The starting design is a nanobody (VHH) that sits with its CDR2 and CDR3 loops against the strands and a neighbouring helix of its target, a phage head-tail joining protein from Pseudovibrio.

Target sequence: MRAGWLRNKVQVEREMQTPDGAGGVSVEWQIIAAIRGELRMSKGKEVVSSGQIEASAMGTVSLRYSTVTASITEADRVVVDGIPMNIRSVRDPEGRKRRIELIVERGVAQ

Starting design: EVQLVESGGGLVQAGGFLRLSCELRGSTLGDYAMAWFRQAPGKEREFVAGMLEEIIQAYFVKGRFTISRDNAKSTVYLQMSSLKPEDTAIYFCARGEFDDLIGDAGEFAYWGRGTQVTVSS

A model of the two together, with the target as the first chain:
């Protein structure tokens, strides 16, 4: 198996607009890729309170470069190992078209 | 030599159903990404559904098309129901060289010749 070292399952979803025949559009989320990648989570400082949780967790998702992954923007969303995450920024490290890095955020303190 | 052979296309009335088959010759299905794409006249080839470990499908076909596989026969199926005239296209089966299921046709190295599906209104 060629990608056995990549452990996280990443599903990329994109909002798609389809003309509705009346001059407007119908909006639907479309899965555009199911890719293996690497998620590294960073944790911020935690508040020391018994029972207090819900800290936002930021992380970086690394995907191999492809036409599809290069098209990812902050308007898209990902689900990593079943956990939905918002995309905060997208970059191609060194501009080398080797990988795409997504800065992601899981959950918010609610 | 890897070869993909599609069958099951044809003419069908709107609201009808078809089952497409794609036999992979020269290999087992294994862990390869298997996908269906379609191409209507004058349009780009577009992703319909795929299978690796999990089923992924385009939202415009959600609930209407089901992809499945039979490992013993090295065959992937696309069960199509509630067909609409907009589903008229040539349907292609593809096998990826990666264990990723990507909706980009350029990521697939092996393609069948396609099978025509025509949905009359």
């Amino acid at each position: 198996m060629r990608a056995g070292w990549l452990r996280n399952k990443v599903q990329v979803e994109r909002e798609m607009q389809t003309p509705d025949g009346a001059g407007g559009v119908s909006v639907e989320w479309q899965i555009i890729a199911a890719i293996r990648g690497e998620l590294r989570m960073s944790k911020g400082k935690e508040v020391v309170s018994s029972g207090q949780i819900e800290a936002s967790a930021m992380g970086t998702v690394s995907l191999r470069y492809s036409t599809v992954t290069a098209s990812i923007t902050e308007a898209d969303r990902v689900v990593v190992d079943g956990i939905p995450m918002n995309i905060r920024s997208v970059r191609d490290p060194e501009g080398r078209k080797r990988r795409i890095e997504l800065i992601v955020e899981r959950g918010v303190a609610q | 030599e890897v070869q993909l052979v599609e069958s099951g296309g044809g003419l069908v009335q709107a609201g009808g159903f078809l089952r497409l088959s794609c036999e992979l010759r020269g290999s087992t299905l294994g862990d390869y990404a298997m996908a269906w794409f379609r191409q209507a006249p004058g349009k780009e080839r577009e992703f319909v559904a795929g299978m690796l470990e999990e089923i992924i499908q385009a939202y415009f076909v959600k609930g209407r098309f089901t992809i499945s596989r039979d490992n013993a026969k090295s065959t992937v199926y696309l069960q199509m129901s509630s067909l609409k005239p907009e589903d008229t296209a040539i349907y292609f089966c593809a096998r990826g060289e990666f264990d990723d299921l990507i909706g980009d046709a350029g990521e697939f190295a092996y393609w069948g010749r396609g099978t025509q599906v025509t949905v009359s209104s």

Numbering runs sequentially along each chain and follows no antibody scheme. All structures, and all verdicts on whether binding rises, falls or holds, are computed rather than measured.

In the binder's CDR2, Ile56 rests on target Ile31. In CDR3, Asp100 touches target Ile35, hydrogen-bonds to the Arg36 backbone and forms a salt bridge with Arg64. Binder Leu101 pairs backbones with target Ala34, and Ile102 lies against target Ile35 and Val68. Further along the loop, Asp104 hydrogen-bonds to target Thr67, and Glu107 also pairs with target Arg64.

Each design below mutates the parent, meaning the best binder so far.

## Design 1: Glu54Val

Glu54, in CDR2, has no lasting contact with the target. Could Glu54Val cost the binder some of its grip? No, the predicted grip tightens, and this design becomes the parent.

Val54 meets target Ile31, and the pose shifts so that binder Ile56 reaches target Ile32 and Ala33 while binder Tyr59 reaches target Met16. A small nonpolar side chain probably suits this greasy patch better than a charge.

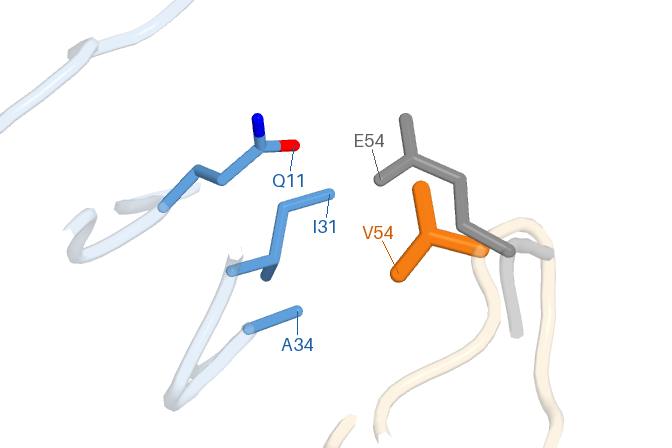
Glu54Val near target Gln11, Ile31 and Ala34, with the old binder laid onto the new pose (old side chain gray, new orange, target residues blue). Here and below, any dashes link polar atoms that lie close in one sampled model; the text counts only contacts that most of the models share.

## Design 2: Val54Ile

Val54 leans on target Ile31. What happens to binding when the binder carries Val54Ile? It probably deteriorates, by the prediction, so valine stays. Ile54 touches target Ala34 as well as Ile31, so lost contacts are not the explanation. The extra carbon may fit less comfortably.

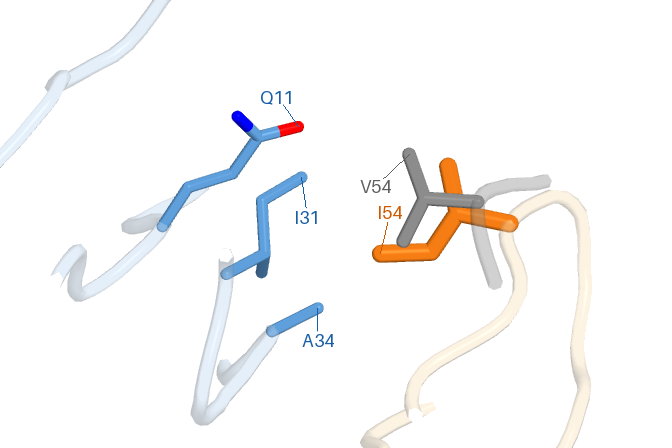
Val54Ile beside target Gln11, Ile31 and Ala34.

## Design 3: Ile56Tyr

Ile56 spans target Ile31, Ile32 and Ala33. What's Ile56Tyr likely to do to predicted binding? Likely diminish it greatly. No reliable pose emerges, perhaps because the ring is too bulky to lie against this strand.

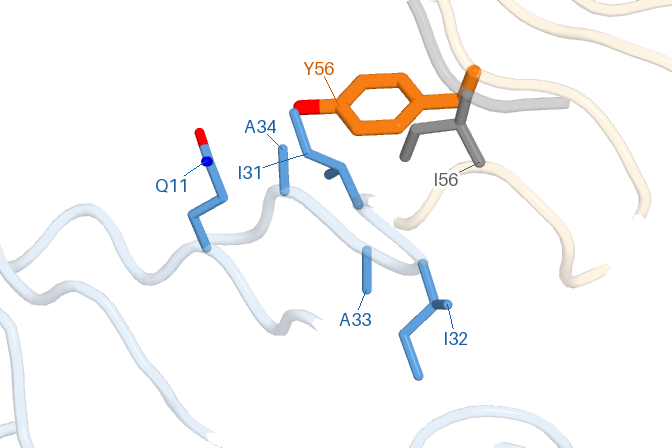
Ile56Tyr laid onto the parent's pose, near target Ile31, Ile32 and Ala33.

## Design 4: Ile56Met and Ile102Tyr

Ile56 covers that same strand, while Ile102 nestles among target Ala33, Ile35 and Val68. Is a design with Ile56Met and Ile102Tyr predicted to strengthen or weaken binding? To weaken it sharply. The binder cannot be placed with confidence. Either mutation could spoil a close nonpolar fit.

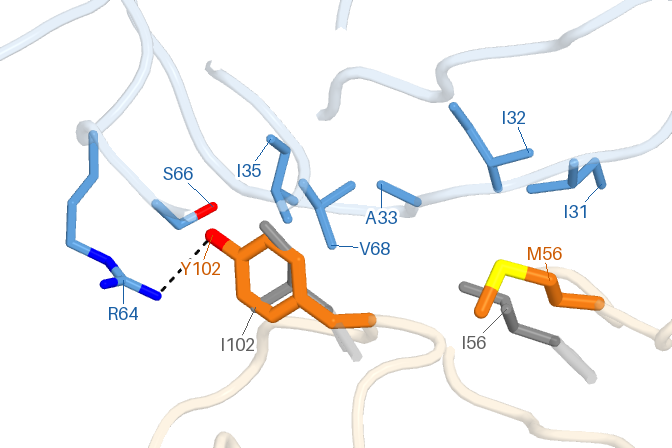
Ile102Tyr and Ile56Met with target Ile31, Ala33, Ile35 and Val68.

## Design 5: Ile55Met

Ile55, in CDR2, only grazes target Ile31. If we make Ile55Met, do we lose affinity? Yes, computed affinity falls. Met55 finds no steady partner, although binder Ile56 gains contact with target Ala34. These small changes do not explain the loss.

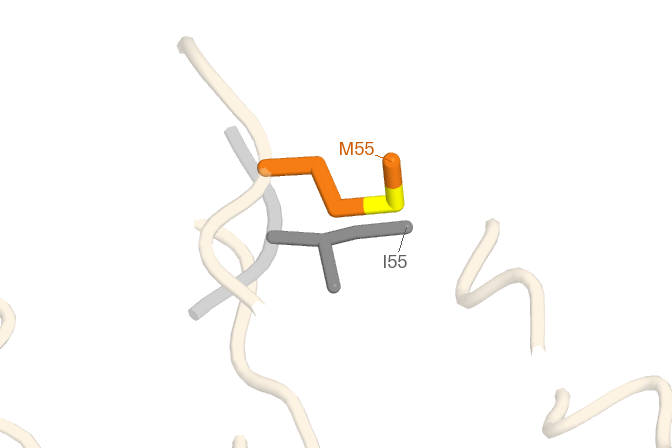
Ile55Met, with no target residue close enough to draw.

## Design 6: Asp100Val

Asp100 lies against target Ile35, Arg36 and Arg64, bonding to the Arg36 backbone and pairing with the Arg64 charge. Could Asp100Val cost the binder some grip? Yes, the modelled grip loosens badly, and the pose becomes uncertain. Valine's side chain can supply neither polar interaction, which is the likely cause.

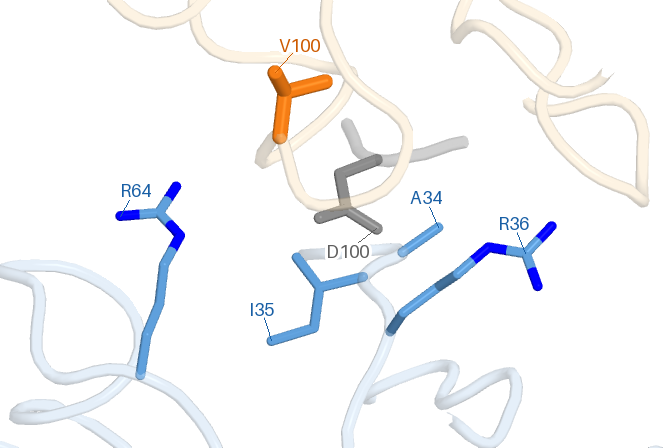
Asp100Val beside target Ile35, Arg36 and Arg64.

## Design 7: Asp104Tyr

Asp104 touches target Ser66 and Thr67, hydrogen-bonding to the latter's backbone and side chain. What happens to binding with Asp104Tyr? It is expected to deteriorate severely, and no dependable pose is found. Aspartate often suits the start of a helix, where a large ring may be hard to accommodate.

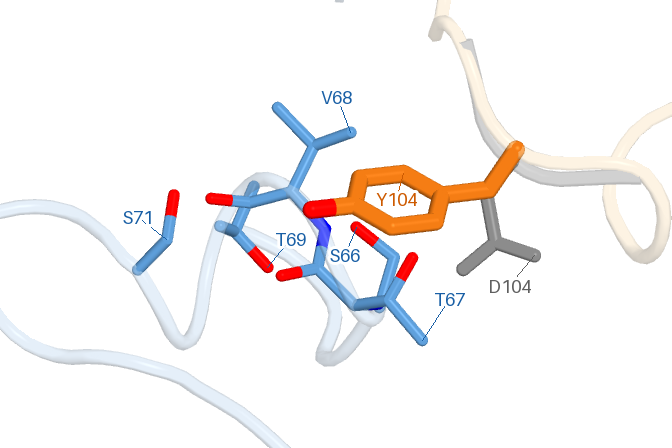
Asp104Tyr laid onto the parent's pose, near target Ser66, Thr67 and Val68.

## Design 8: Ile102Gly

Ile102 bridges the target's strand, at Ala33 and Ile35, and its helix, at Val68. What's Ile102Gly likely to do to binding? Diminish it steeply, the prediction says, leaving no clear pose. Removing the side chain presumably empties a hydrophobic niche and may slacken the loop.

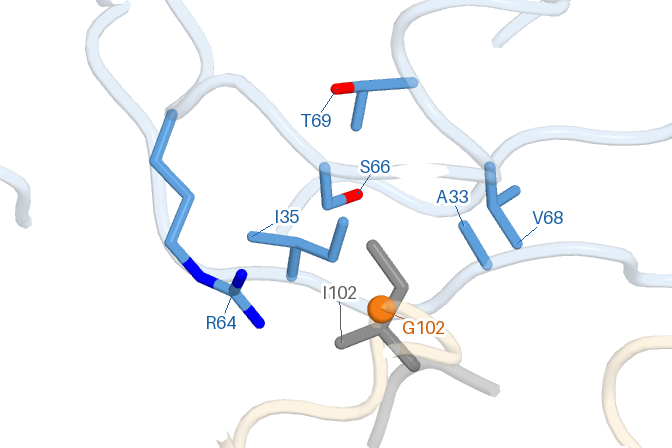
Ile102Gly among target Ala33, Ile35 and Val68.

## Design 9: Tyr59Ser and Leu101Gln

Tyr59, in CDR2, rests on target Met16 and Thr18 and hydrogen-bonds to the Gln17 backbone. Binder Leu101 pairs backbones with target Ala34. Are Tyr59Ser and Leu101Gln together predicted to strengthen or weaken binding? To weaken it greatly, with no trustworthy pose. Losing either the ring or the leucine could be responsible, and this design cannot separate them.

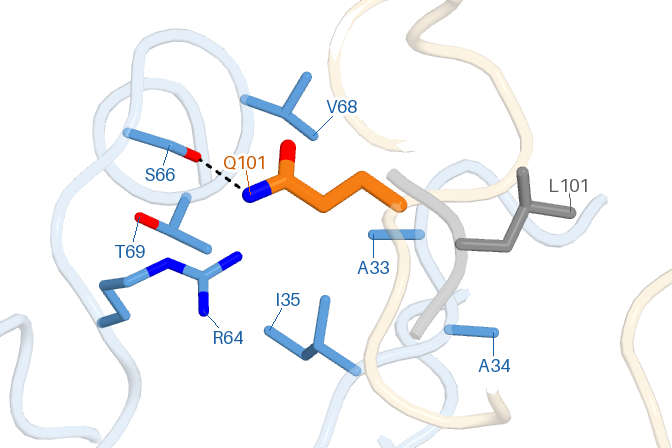
Leu101Gln near target Ala33, Ala34 and Ile35.

## Design 10: Gly103Leu

Gly103, in CDR3, just brushes target Val68. If we make Gly103Leu, do we lose affinity? Yes, predicted affinity falls.

Leu103 packs against target Ile32 and pairs backbones with it, and binder Glu53 gains a salt bridge to target Arg36. However, binder Ile56 loses target Ile32 and Ala33, and Tyr59 loses target Met16. The new contacts seem to come at the expense of CDR2 packing.

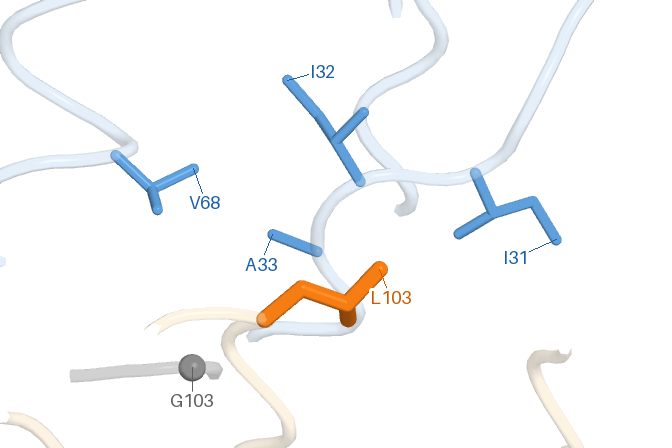
Gly103Leu beside target Ile32, Ala33 and Val68.

## Design 11: Tyr59Glu and Leu101Ile

Tyr59 lies along the target from Met16 to Thr18, and Leu101 holds the backbone of target Ala34. Could Tyr59Glu with Leu101Ile cost some grip? Yes, the computed grip loosens drastically, and the pose is unresolved. The new charge or the branching next to the backbone might be at fault, but neither is tested alone.

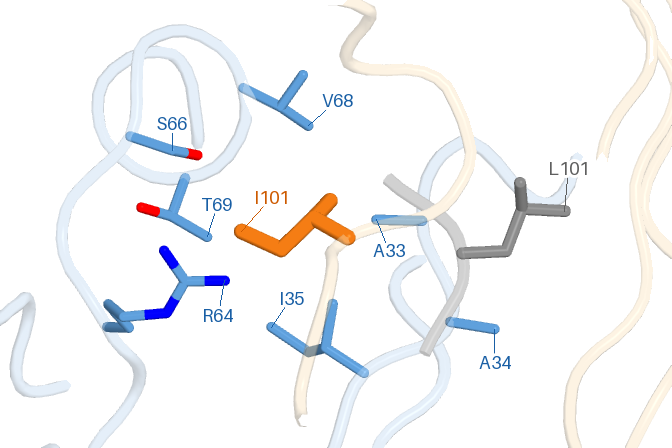
Leu101Ile near target Ala33, Ala34 and Ile35.

## Design 12: Asp104Val

Asp104 still touches target Ser66 and bonds to Thr67. What happens to binding when the binder carries Asp104Val? Modelled binding probably deteriorates, though less than with tyrosine. There is no convincing pose, and valine may give up the hydrogen bonds without enough in return.

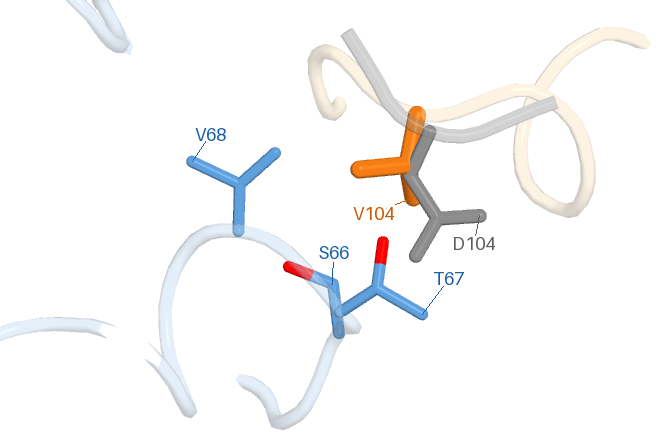
Asp104Val laid onto the parent's pose, near target Ser66, Thr67 and Val68.

## Design 13: Leu101Trp

Leu101 meets target Ala34 through its backbone. What's Leu101Trp likely to do to predicted binding? Likely diminish it a great deal, and the binder finds no settled placement. Tryptophan has the same backbone groups, so its bulk may disturb the loop shape that presents them.

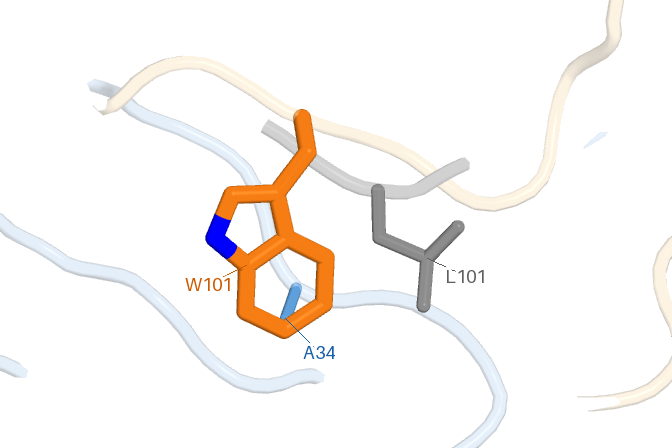
Leu101Trp beside target Ala34.

## Design 14: Gly103Pro

The parent still carries only Glu54Val, and its Gly103 skims target Val68. Is Gly103Pro predicted to strengthen or weaken binding? To strengthen it, making this the new parent.

Pro103 fits against target Ile32, Ala33 and Val68, and binder Glu53 reaches target Lys9. Binder Asp100 loses its packing with target Arg64, and Asp104 keeps only its side-chain bond to target Thr67. Proline plausibly stiffens the loop and fills the space without displacing CDR2 as leucine does.

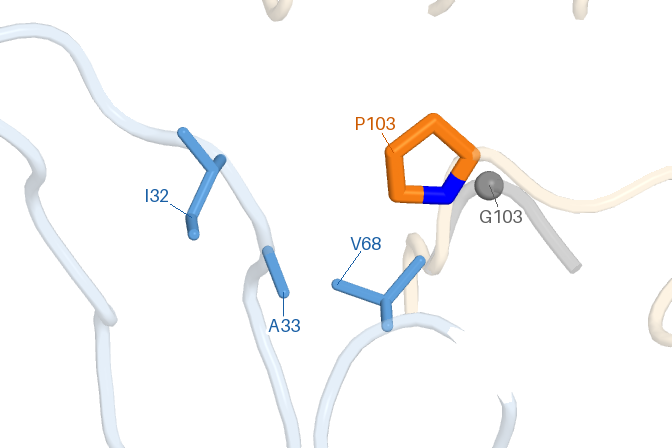
Gly103Pro among target Ile32, Ala33 and Val68.

## Design 15: Tyr59Ser and Phe98Ser

Tyr59 now touches only target Met16, and Phe98, in CDR3, has no stable target contact. If we make Tyr59Ser and Phe98Ser, do we lose affinity? No, we are predicted to gain it, and both mutations carry forward.

Neither serine holds the target, and binder Glu53 loses its packing with target Lys9, so contacts leave the gain unexplained. Tyr59 looks dispensable here, which casts suspicion on position 101 in designs 9 and 11, although their parent differs.

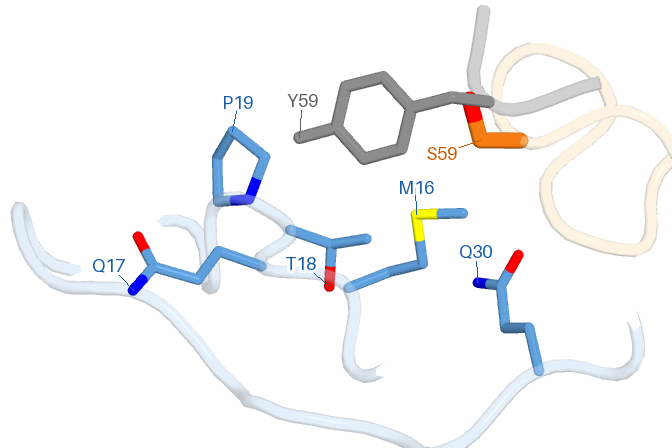
Tyr59Ser near target Met16, Gln17 and Thr18.

## Design 16: Glu107Asp

Glu107 forms a salt bridge with target Arg64. Could Glu107Asp cost the binder some grip? Yes, the predicted grip loosens. Asp107 keeps the bridge, but its shorter reach may give poorer geometry.

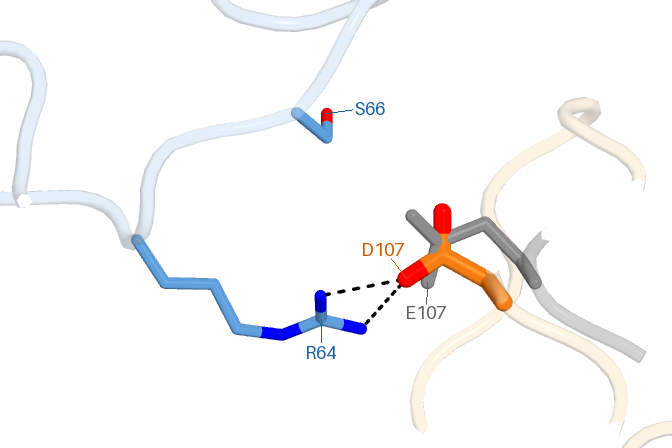
Glu107Asp beside target Arg64 and Ser66.

## Design 17: Asp104Tyr on the current parent

Asp104 now offers just a hydrogen bond to target Thr67. What happens to binding with Asp104Tyr this time? It is again expected to deteriorate severely. Tyr104 makes no persistent contact, so the bond appears to be lost with nothing to replace it.

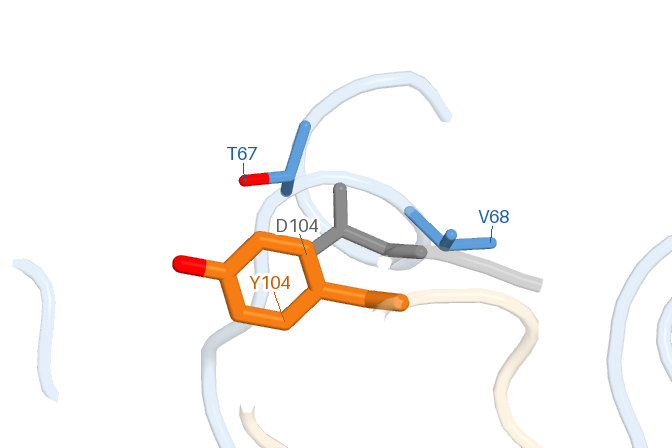
Asp104Tyr near target Thr67 and Val68.

## Design 18: Asp99Ile and Glu107Tyr

In CDR3, Asp99 touches and forms a salt bridge with target Arg36, while Glu107 pairs with target Arg64. What are Asp99Ile and Glu107Tyr likely to do to computed binding? Likely diminish it sharply.

Ile99 still touches target Arg36, and Tyr107 lies against target Arg64 and Ser66 while bonding to the Tyr65 backbone. Both salt bridges are gone, however, which suggests that packing is a poor substitute for charge at one or both sites.

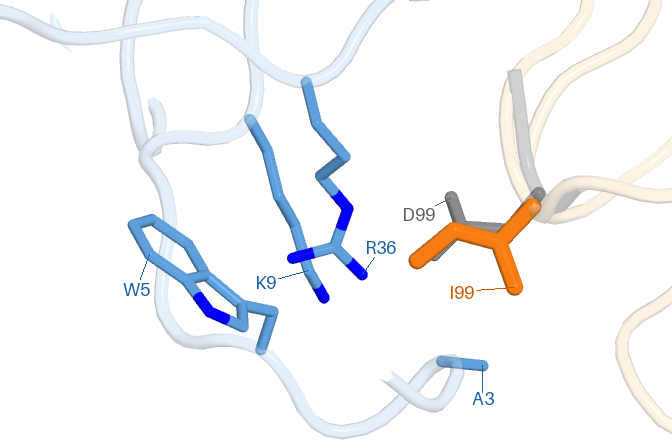
Asp99Ile near target Trp5, Lys9 and Arg36.

## Design 19: Leu52Asn and Asp104Ile

Leu52, in CDR2, has no regular target partner, and Asp104 bonds to target Thr67. Are Leu52Asn and Asp104Ile together predicted to strengthen or weaken binding? To strengthen it, and both are kept.

Asn52 hydrogen-bonds to the backbone of target Ala34, and Ile104 settles on target Val68. Binder Glu53 regains target Lys9, while Ile56 loses target Ile32 and Pro103 loses target Val68. The new bond, the new packing or both may outweigh the lost Thr67 bond, so neither mutation can take the credit alone.

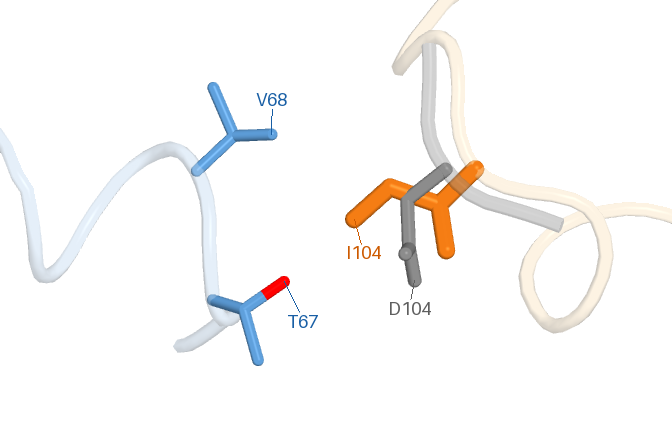
Asp104Ile beside target Thr67 and Val68.

## What the target wants

Design 19 is the best overall, with a confidently modelled interface and far better predicted binding than the start. It carries Leu52Asn, Glu54Val, Tyr59Ser, Phe98Ser, Gly103Pro and Asp104Ile.

Final design: EVQLVESGGGLVQAGGFLRLSCELRGSTLGDYAMAWFRQAPGKEREFVAGMNEVIIQASFVKGRFTISRDNAKSTVYLQMSSLKPEDTAIYFCARGESDDLIPIAGEFAYWGRGTQVTVSS

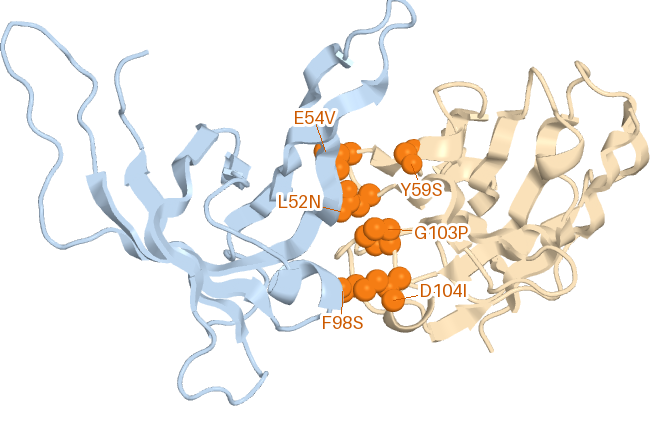
The whole final complex, with the target pale blue, the binder pale orange and side chains that differ from the start as orange spheres.

The predictions favor compact nonpolar side chains over the target's Ile31, Ala33, Ile35 and Val68, supplied by binder Val54, Ile56 and Ile102, with proline at 103. They favor acids facing the target's arginines: Asp99 toward Arg36, and Asp100 and the longer Glu107 toward Arg64. The backbone of target Ala34 takes hydrogen bonds from binder Leu101 and Asn52, the latter favored together with Ile104, and binder Glu53 adds a salt bridge to target Lys9.

In the binder, the predictions argue against large aromatic rings at 56, 101 and 104, isoleucine at 54, methionine at 55 and leucine at 103. They also weigh heavily against removing the side chain at 102 or stripping away the acids that meet the target's arginines.